# Designing a nanobody against translationally controlled tumor protein

The target is translationally controlled tumor protein 1 from turtles (Testudines), a protein widely conserved among eukaryotes.

Target sequence: MIIYRDCISQDEMFSDIYSIREVADGLCLEVEGKMVTRTEGQIADALIGGNASSEAVEEGTDPTVITGVDIVMNHHLQETSFTKESYKKYIKDYMKAIKARLEEHKPDRVKPFMTGAAEQVKHILANFKNYQFFVGENMNPDGMVALLDFREDGVTPYMIFFKDGLETEKC

The binder is a nanobody of 113 residues, with three variable loops called CDR1, CDR2 and CDR3.

Starting design: DVQLVESGGGLVQPGGSLRLSCAASESISSIRRMAWYRQGPGEQRELVAVIYSDGKTVYADSVKGRFTISRDNAKNMVYLLMSNLRPEDTAVYYCNRGGLDPWGQGTQVTVSS

Predicted complex (target, then binder):
């Protein structure tokens, strides 16, 4: 199993159990999830086809039921919020940090990353109200911010990560 | 978060019409996708119609030709005009940003003689 960690925070962001696709000319990974419903306790369970399940909806019996995106629940990702202005400040600092890391370890990635990230940020800002934003479990303010969107079917979630901000780990 | 409030539901006879409204707490002009979903008794929530910021629309097969989604960006409103209603259209109808949290309370539509 391969774990994808935020190279800044070391938080586990996702693993290779999902469908992963490179997008934006290899700048980003799209990780497709699904809406799941879980009962209280440690569950590897309750698969939900539809997105429309209410969070924590119970049938009026005993178990507590929590519905959410499997990627978010499995890796304890934490939702956060931004204004356009706070995102612009965050992403500028983030790009600078990743650039510095690439200069030391993968210098031929510096130009493609900086060019592609600038275009991706422009796209994110143009679609700002069309995403939810997530950080790793420990909520490191300097770490990666992943995006959540839905496919055109309105029921299939997917998340977007900067590939150059991830490290892989075999388990 | 953009808050969304649905209204316009009610009791209607088969073959009748209703117009649902969705009021947004913020400007919707920059929101790419606005959609109506519905959830019938004992069913999962399903997509009914989508309208994009460029005016493109998509409909579920079960409502094509009977329902019309529209948006008024100046008023921050999304509408669903429902015609030729059938008992199987009975559901709670929700307005949403294409799957994203948060969800509103919905509005009940009941089609019954």

The site lies mainly on two stretches of target strand and loop, Lys129 to Gln132 and Leu148 to Val155, which mix charged, polar and hydrophobic side chains. Numbering runs sequentially along each chain and follows no antibody scheme.

Each trial makes one or two replacements in the current lead, the best nanobody so far. All structures and binding outcomes here are computational estimates, and none has been measured.

Trial 1. What happens with tryptophan in place of Ser27 in CDR1 and tyrosine in place of Gly99 in CDR3? Prediction: binding is greatly impaired. In the starting design, Ser27 makes a backbone hydrogen bond to target Lys129, and Gly99 grazes target Phe150 and Gly154. The variant cannot be placed reliably on the target. Either large ring might crowd the interface.

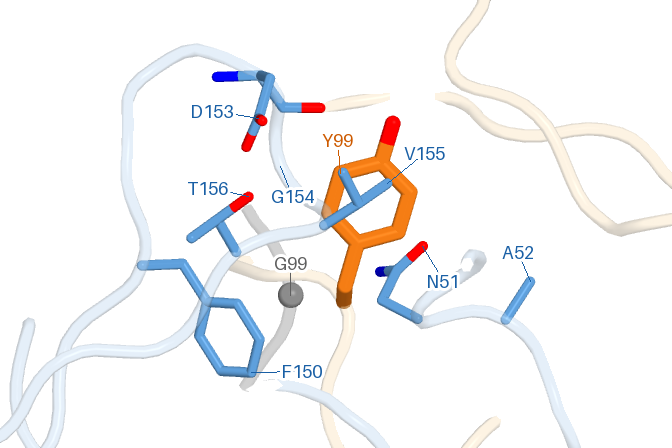
Tyrosine in place of Gly99 near target Phe150 and Gly154, with the old residue gray, the new side chain orange and target residues blue. The close-ups each come from a single predicted structure, whose polar contacts are dashed; the description keeps to bonds found in a majority of the models.

Trial 2. How does glutamine fare in place of both Ser30 in CDR1 and Leu100 in CDR3? Prediction: this is a far poorer predicted binder, with no dependable bound structure. Ser30 only brushes target Lys129 and Asn130, whereas Leu100 rests against target Asn130, Gln132 and Phe150. A polar amide may suit that aromatic neighbor badly, though neither replacement is tested alone.

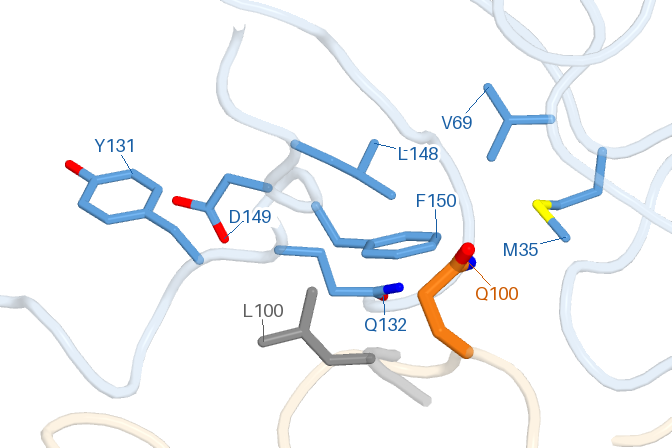
Glutamine in place of Leu100, with target Gln132, Leu148 and Phe150.

Trial 3. What about tyrosine in place of Ser30 and tryptophan in place of Arg33, both in CDR1? Prediction: the variant is far inferior by the score. Arg33 forms a salt bridge with target Asp149 and a hydrogen bond to the backbone of target Phe150. The new contacts are uncertain, but tryptophan cannot supply that positive charge, and tyrosine adds bulk at the interface's edge.

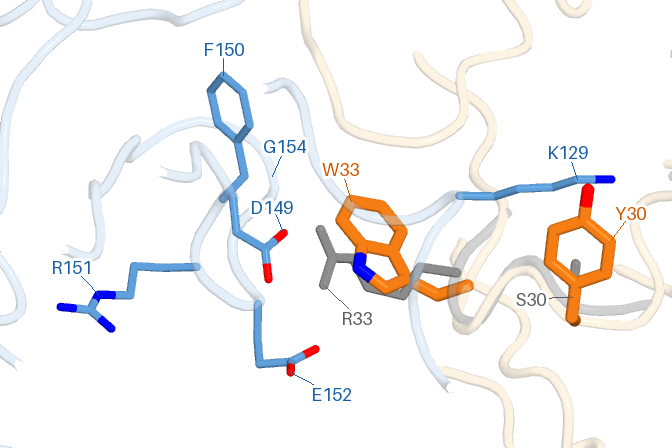
Tryptophan in place of Arg33 and tyrosine in place of Ser30, with target Lys129, Asp149 and Phe150.

Trial 4. What comes of aspartate in place of Arg97 and valine in place of Leu100, both in CDR3? Prediction: a much weaker binder is expected, and its position on the target is unresolved. Arg97 donates a hydrogen bond to the backbone of target Lys129, which a negatively charged aspartate side chain cannot do. Valine may also be too short to reach leucine's partners.

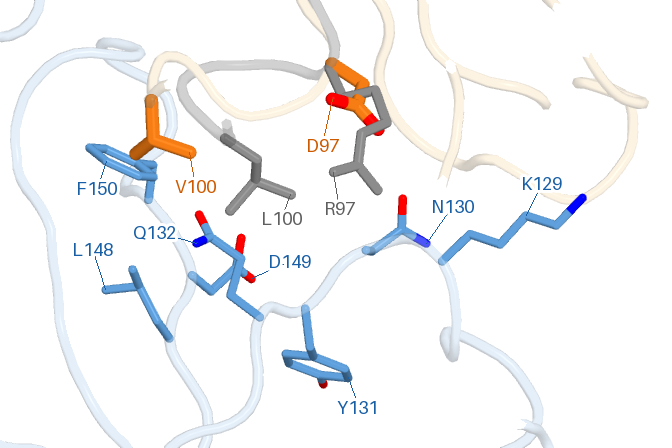
Valine in place of Leu100 and aspartate in place of Arg97, with target Lys129, Gln132 and Phe150.

Trial 5. Does isoleucine in place of Leu100 make a difference on its own? Prediction: it impairs binding severely. Leucine's packing against target Asn130, Gln132 and Phe150 gives way to an uncertain arrangement. Isoleucine is equally large and similarly hydrophobic but branches nearer the backbone, which suggests that this patch selects for shape.

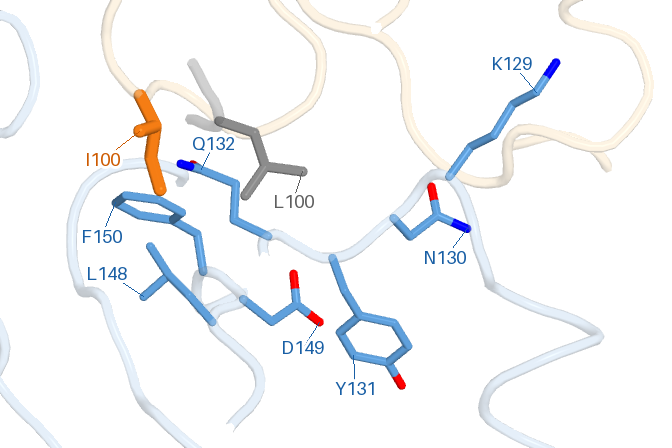
Isoleucine in place of Leu100, with target Asn130, Gln132 and Phe150.

Trial 6. How does phenylalanine do in place of Arg33? Prediction: the result is a far poorer predicted binder, without a reliable placement. The ring can neither pair with the charge of target Asp149 nor donate a hydrogen bond to the backbone of target Phe150. Hydrophobic bulk appears to be no substitute for those polar links.

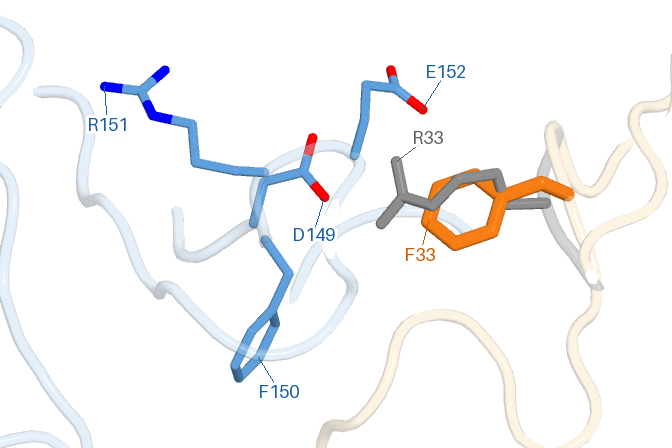
Phenylalanine in place of Arg33, with target Asp149 through Glu152.

Trial 7. What about lysine in place of Arg33? Prediction: this is expected to be a stronger binder, and it becomes the current lead. Lysine keeps both the salt bridge to target Asp149 and the hydrogen bond to the backbone of target Phe150. Elsewhere, Leu100 gains packing against target Tyr131, while Tyr52 loses its packing against target Glu152. The slimmer cation may let the surfaces settle together better.

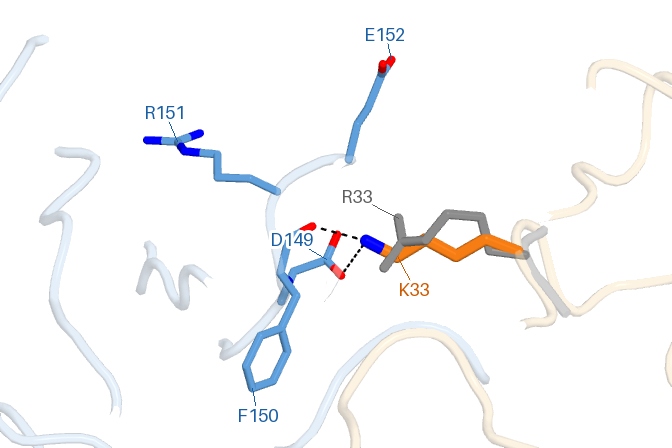
Lysine in place of Arg33, with target Asp149 through Glu152.

Trial 8. What follows from leucine in place of Tyr52 in CDR2 and arginine in place of Gly98 in CDR3? Prediction: by the score, the pair is far inferior to the Lys33 lead. There, Tyr52 only skims target Glu152, and Gly98 lightly meets target Phe150 and Gly154. No trustworthy complex emerges, possibly because arginine needs more room than glycine leaves.

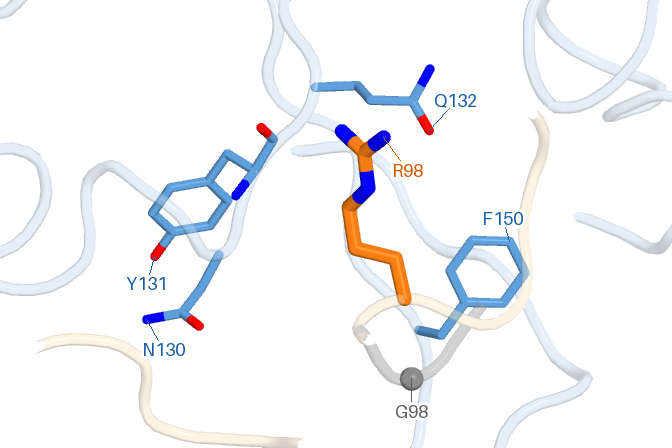
Arginine in place of Gly98, with target Asn130, Gln132 and Phe150.

Trial 9. What does serine do in place of Asp54 in CDR2? Prediction: it greatly impairs binding. Neither residue makes a steady contact with the target, although Leu100 loses packing against target Leu148 in the variant. An indirect effect is possible, but the contacts do not explain so large a drop.

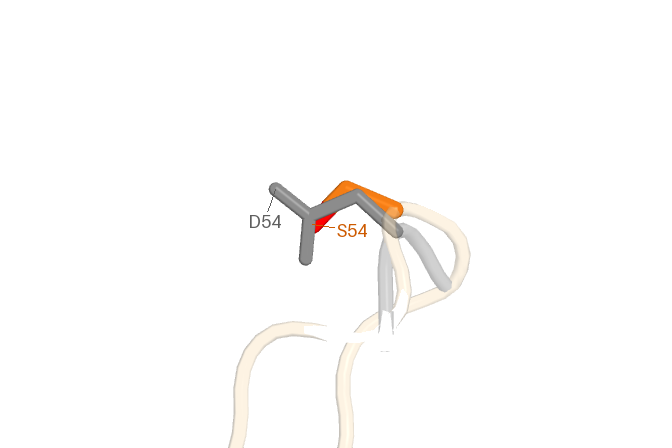
Serine in place of Asp54, with no target residue close enough to draw.

Trial 10. How do threonine in place of Ile31 in CDR1 and aspartate in place of Gly98 fare? Prediction: they yield a much poorer predicted binder, whose contacts cannot be assigned. Ile31 lies against target Lys129, and threonine offers less hydrophobic surface for that role. Aspartate might also bring an unwelcome charge close to target Phe150.

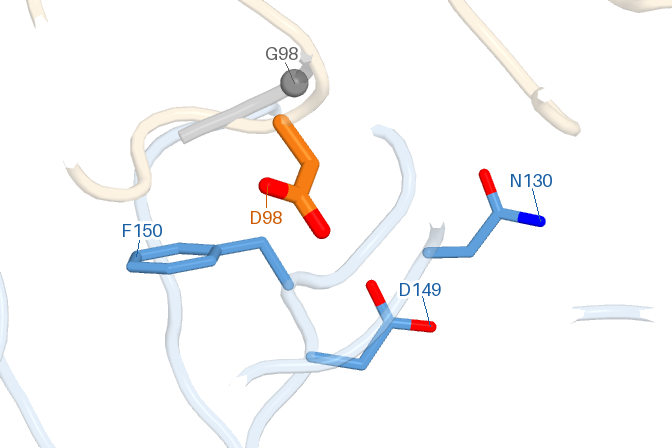
Aspartate in place of Gly98, with target Asn130, Asp149 and Phe150.

Trial 11. What is the effect of isoleucine in place of Glu26 in CDR1? Prediction: the nanobody is expected to be a far weaker binder. Glu26 forms a salt bridge with target Lys129, which uncharged isoleucine cannot preserve, and the variant finds no convincing orientation. That charge pair probably helps anchor CDR1.

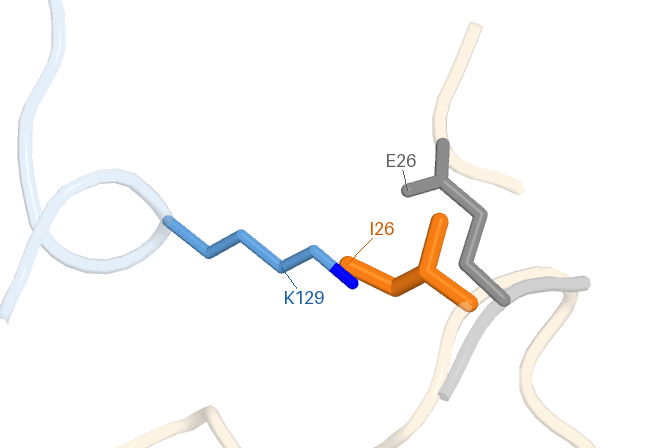
Isoleucine in place of Glu26, with target Lys129.

Trial 12. What happens with glutamate in place of Ser30 and proline in place of Ile31? Prediction: binding is sharply impaired, and the bound arrangement is unclear. In the current lead, Ser30 sits lightly by target Lys129 and Asn130, while Ile31 leans on that lysine. Proline's rigid backbone or the added charge could disturb this stretch of CDR1.

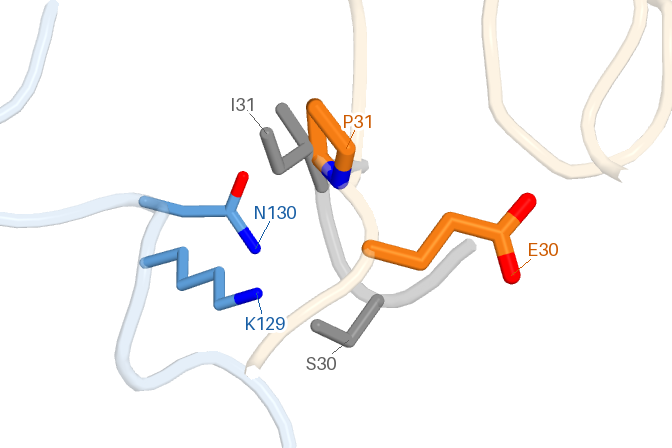
Glutamate in place of Ser30 and proline in place of Ile31, with target Lys129 and Asn130.

Trial 13. How does valine do in place of Lys33? Prediction: it is far inferior by the score and gives no dependable complex. Short and nonpolar, valine cannot reproduce lysine's bonds to target Asp149 and the Phe150 backbone. Together with the phenylalanine and tryptophan variants, this suggests that position 33 needs a long, positively charged side chain.

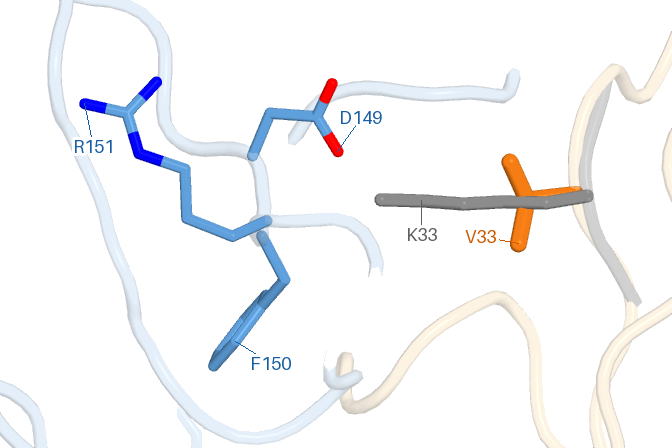
Valine in place of Lys33, with target Asp149, Phe150 and Arg151.

Trial 14. What comes of alanine in place of Tyr52 and proline in place of Thr57, both in CDR2? Prediction: this is a better predicted binder and becomes the current lead, retaining Lys33. Tyr52's faint contact with target Glu152 disappears, and position 57 has no steady target contact before or after. The gains lie in CDR1, where Arg32 now rests against target Asn130, and Lys33 against target Phe150 and Arg151. Removing the ring or stiffening the backbone may allow a closer fit, but the two contributions cannot be separated.

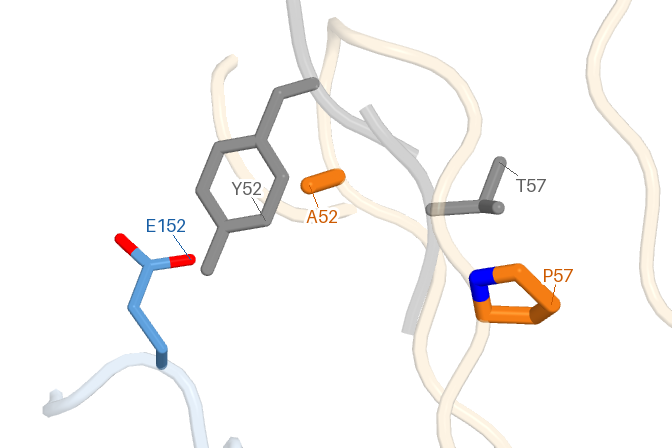
Alanine in place of Tyr52 and proline in place of Thr57, with target Glu152.

Trial 15. What about valine in place of Ile31 and glutamine in place of Gly99? Prediction: a much weaker binder than the new lead is expected, with its contacts in doubt. Valine trims the side chain that meets target Lys129, while glutamine adds bulk where glycine just reaches target Phe150 and Gly154. Either could spoil the fit.

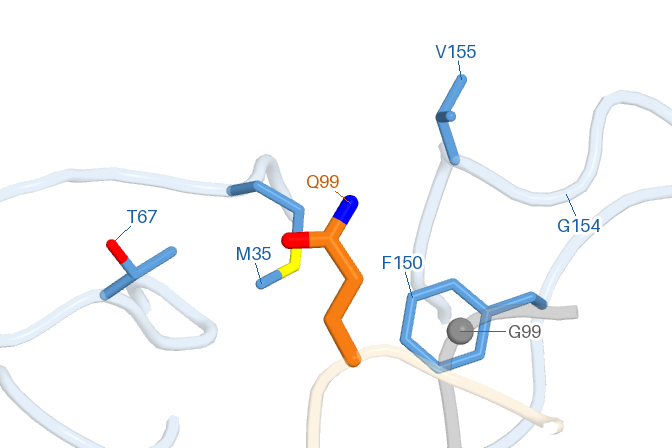
Glutamine in place of Gly99, with target Phe150, Gly154 and Val155.

Trial 16. How does CDR3 respond to leucine in place of Gly99 and threonine in place of Leu100? Prediction: the pair impairs binding heavily, leaving no credible placement. In the current lead, Leu100 nestles among target Asn130, Gln132, Leu148 and Phe150. Smaller, polar threonine probably fills that patch poorly, and a leucine next door does not appear to compensate.

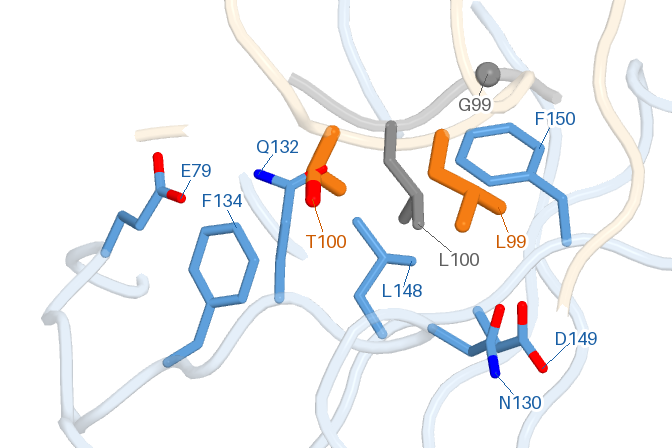
Threonine in place of Leu100 and leucine in place of Gly99, with target Gln132, Leu148 and Phe150.

Trial 17. What follows from glutamate in place of Ser27 and isoleucine in place of Leu100? Prediction: the variant is a far poorer predicted binder. Its structure is too uncertain to show whether Ser27's backbone hydrogen bond to target Lys129 survives the replacement. Isoleucine alone causes a large drop in trial 5, so this result says little about glutamate.

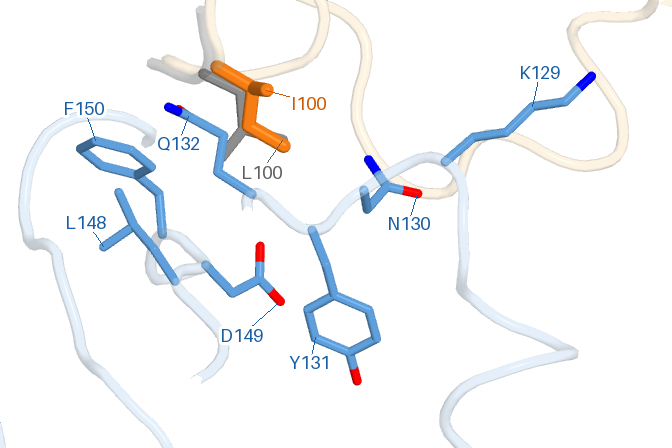
Isoleucine in place of Leu100, with target Asn130, Gln132, Leu148 and Phe150.

Trial 18. How do valine in place of Ile31 and phenylalanine in place of Gly98 fare? Prediction: the combination is far inferior by the score and cannot be positioned with confidence. Valine may loosen the packing against target Lys129, and the ring may not fit where glycine grazes target Phe150 and Gly154.

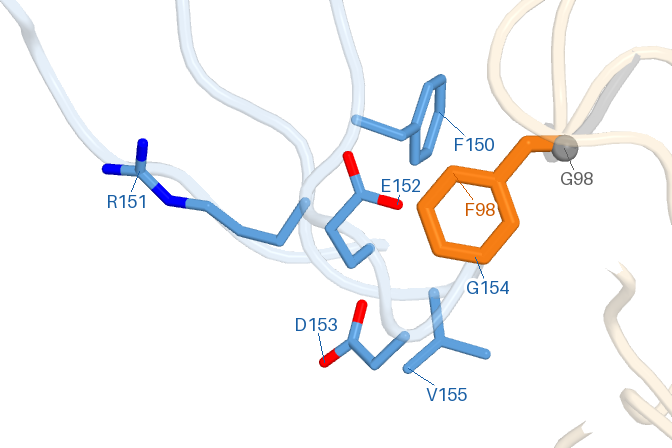
Phenylalanine in place of Gly98, with target Phe150 through Val155.

The best design overall comes from trial 14 and carries lysine in place of Arg33, alanine in place of Tyr52 and proline in place of Thr57. It is a far better predicted binder than the start, and its interface is modelled with moderate confidence.

Final design: DVQLVESGGGLVQPGGSLRLSCAASESISSIRKMAWYRQGPGEQRELVAVIASDGKPVYADSVKGRFTISRDNAKNMVYLLMSNLRPEDTAVYYCNRGGLDPWGQGTQVTVSS

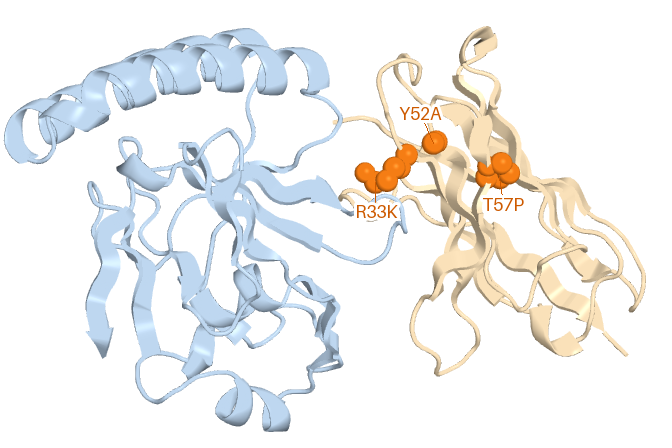
The whole final complex, with the target pale blue, the nanobody pale orange and side chains that differ from the start as orange spheres.

The predictions favor a binder that pairs with two target charges. Glu26 supplies an acid for target Lys129, while Arg32 and Lys33 supply positive charges for target Asp149, with lysine preferred to arginine at position 33. They also favor leucine specifically at position 100, against target Asn130, Gln132, Leu148 and Phe150. Ile31 adds hydrophobic packing on target Lys129. Hydrogen bonds involving backbone atoms complete the interface: Ser27 and Arg97 to target Lys129, Ser30 and Arg32 to target Asn130, Asp101 to target Gln132, and framework Tyr37 to target Gly154.

In CDR2, the predictions favor Ala52 with Pro57 and the retention of Asp54, although none steadily touches the target. Glycine is the safer choice at 98 and 99, as is isoleucine at 31, though these positions are only ever changed alongside another. The clearest things to avoid are removing the charge at 26, 33 or 54 and reshaping Leu100, even to isoleucine.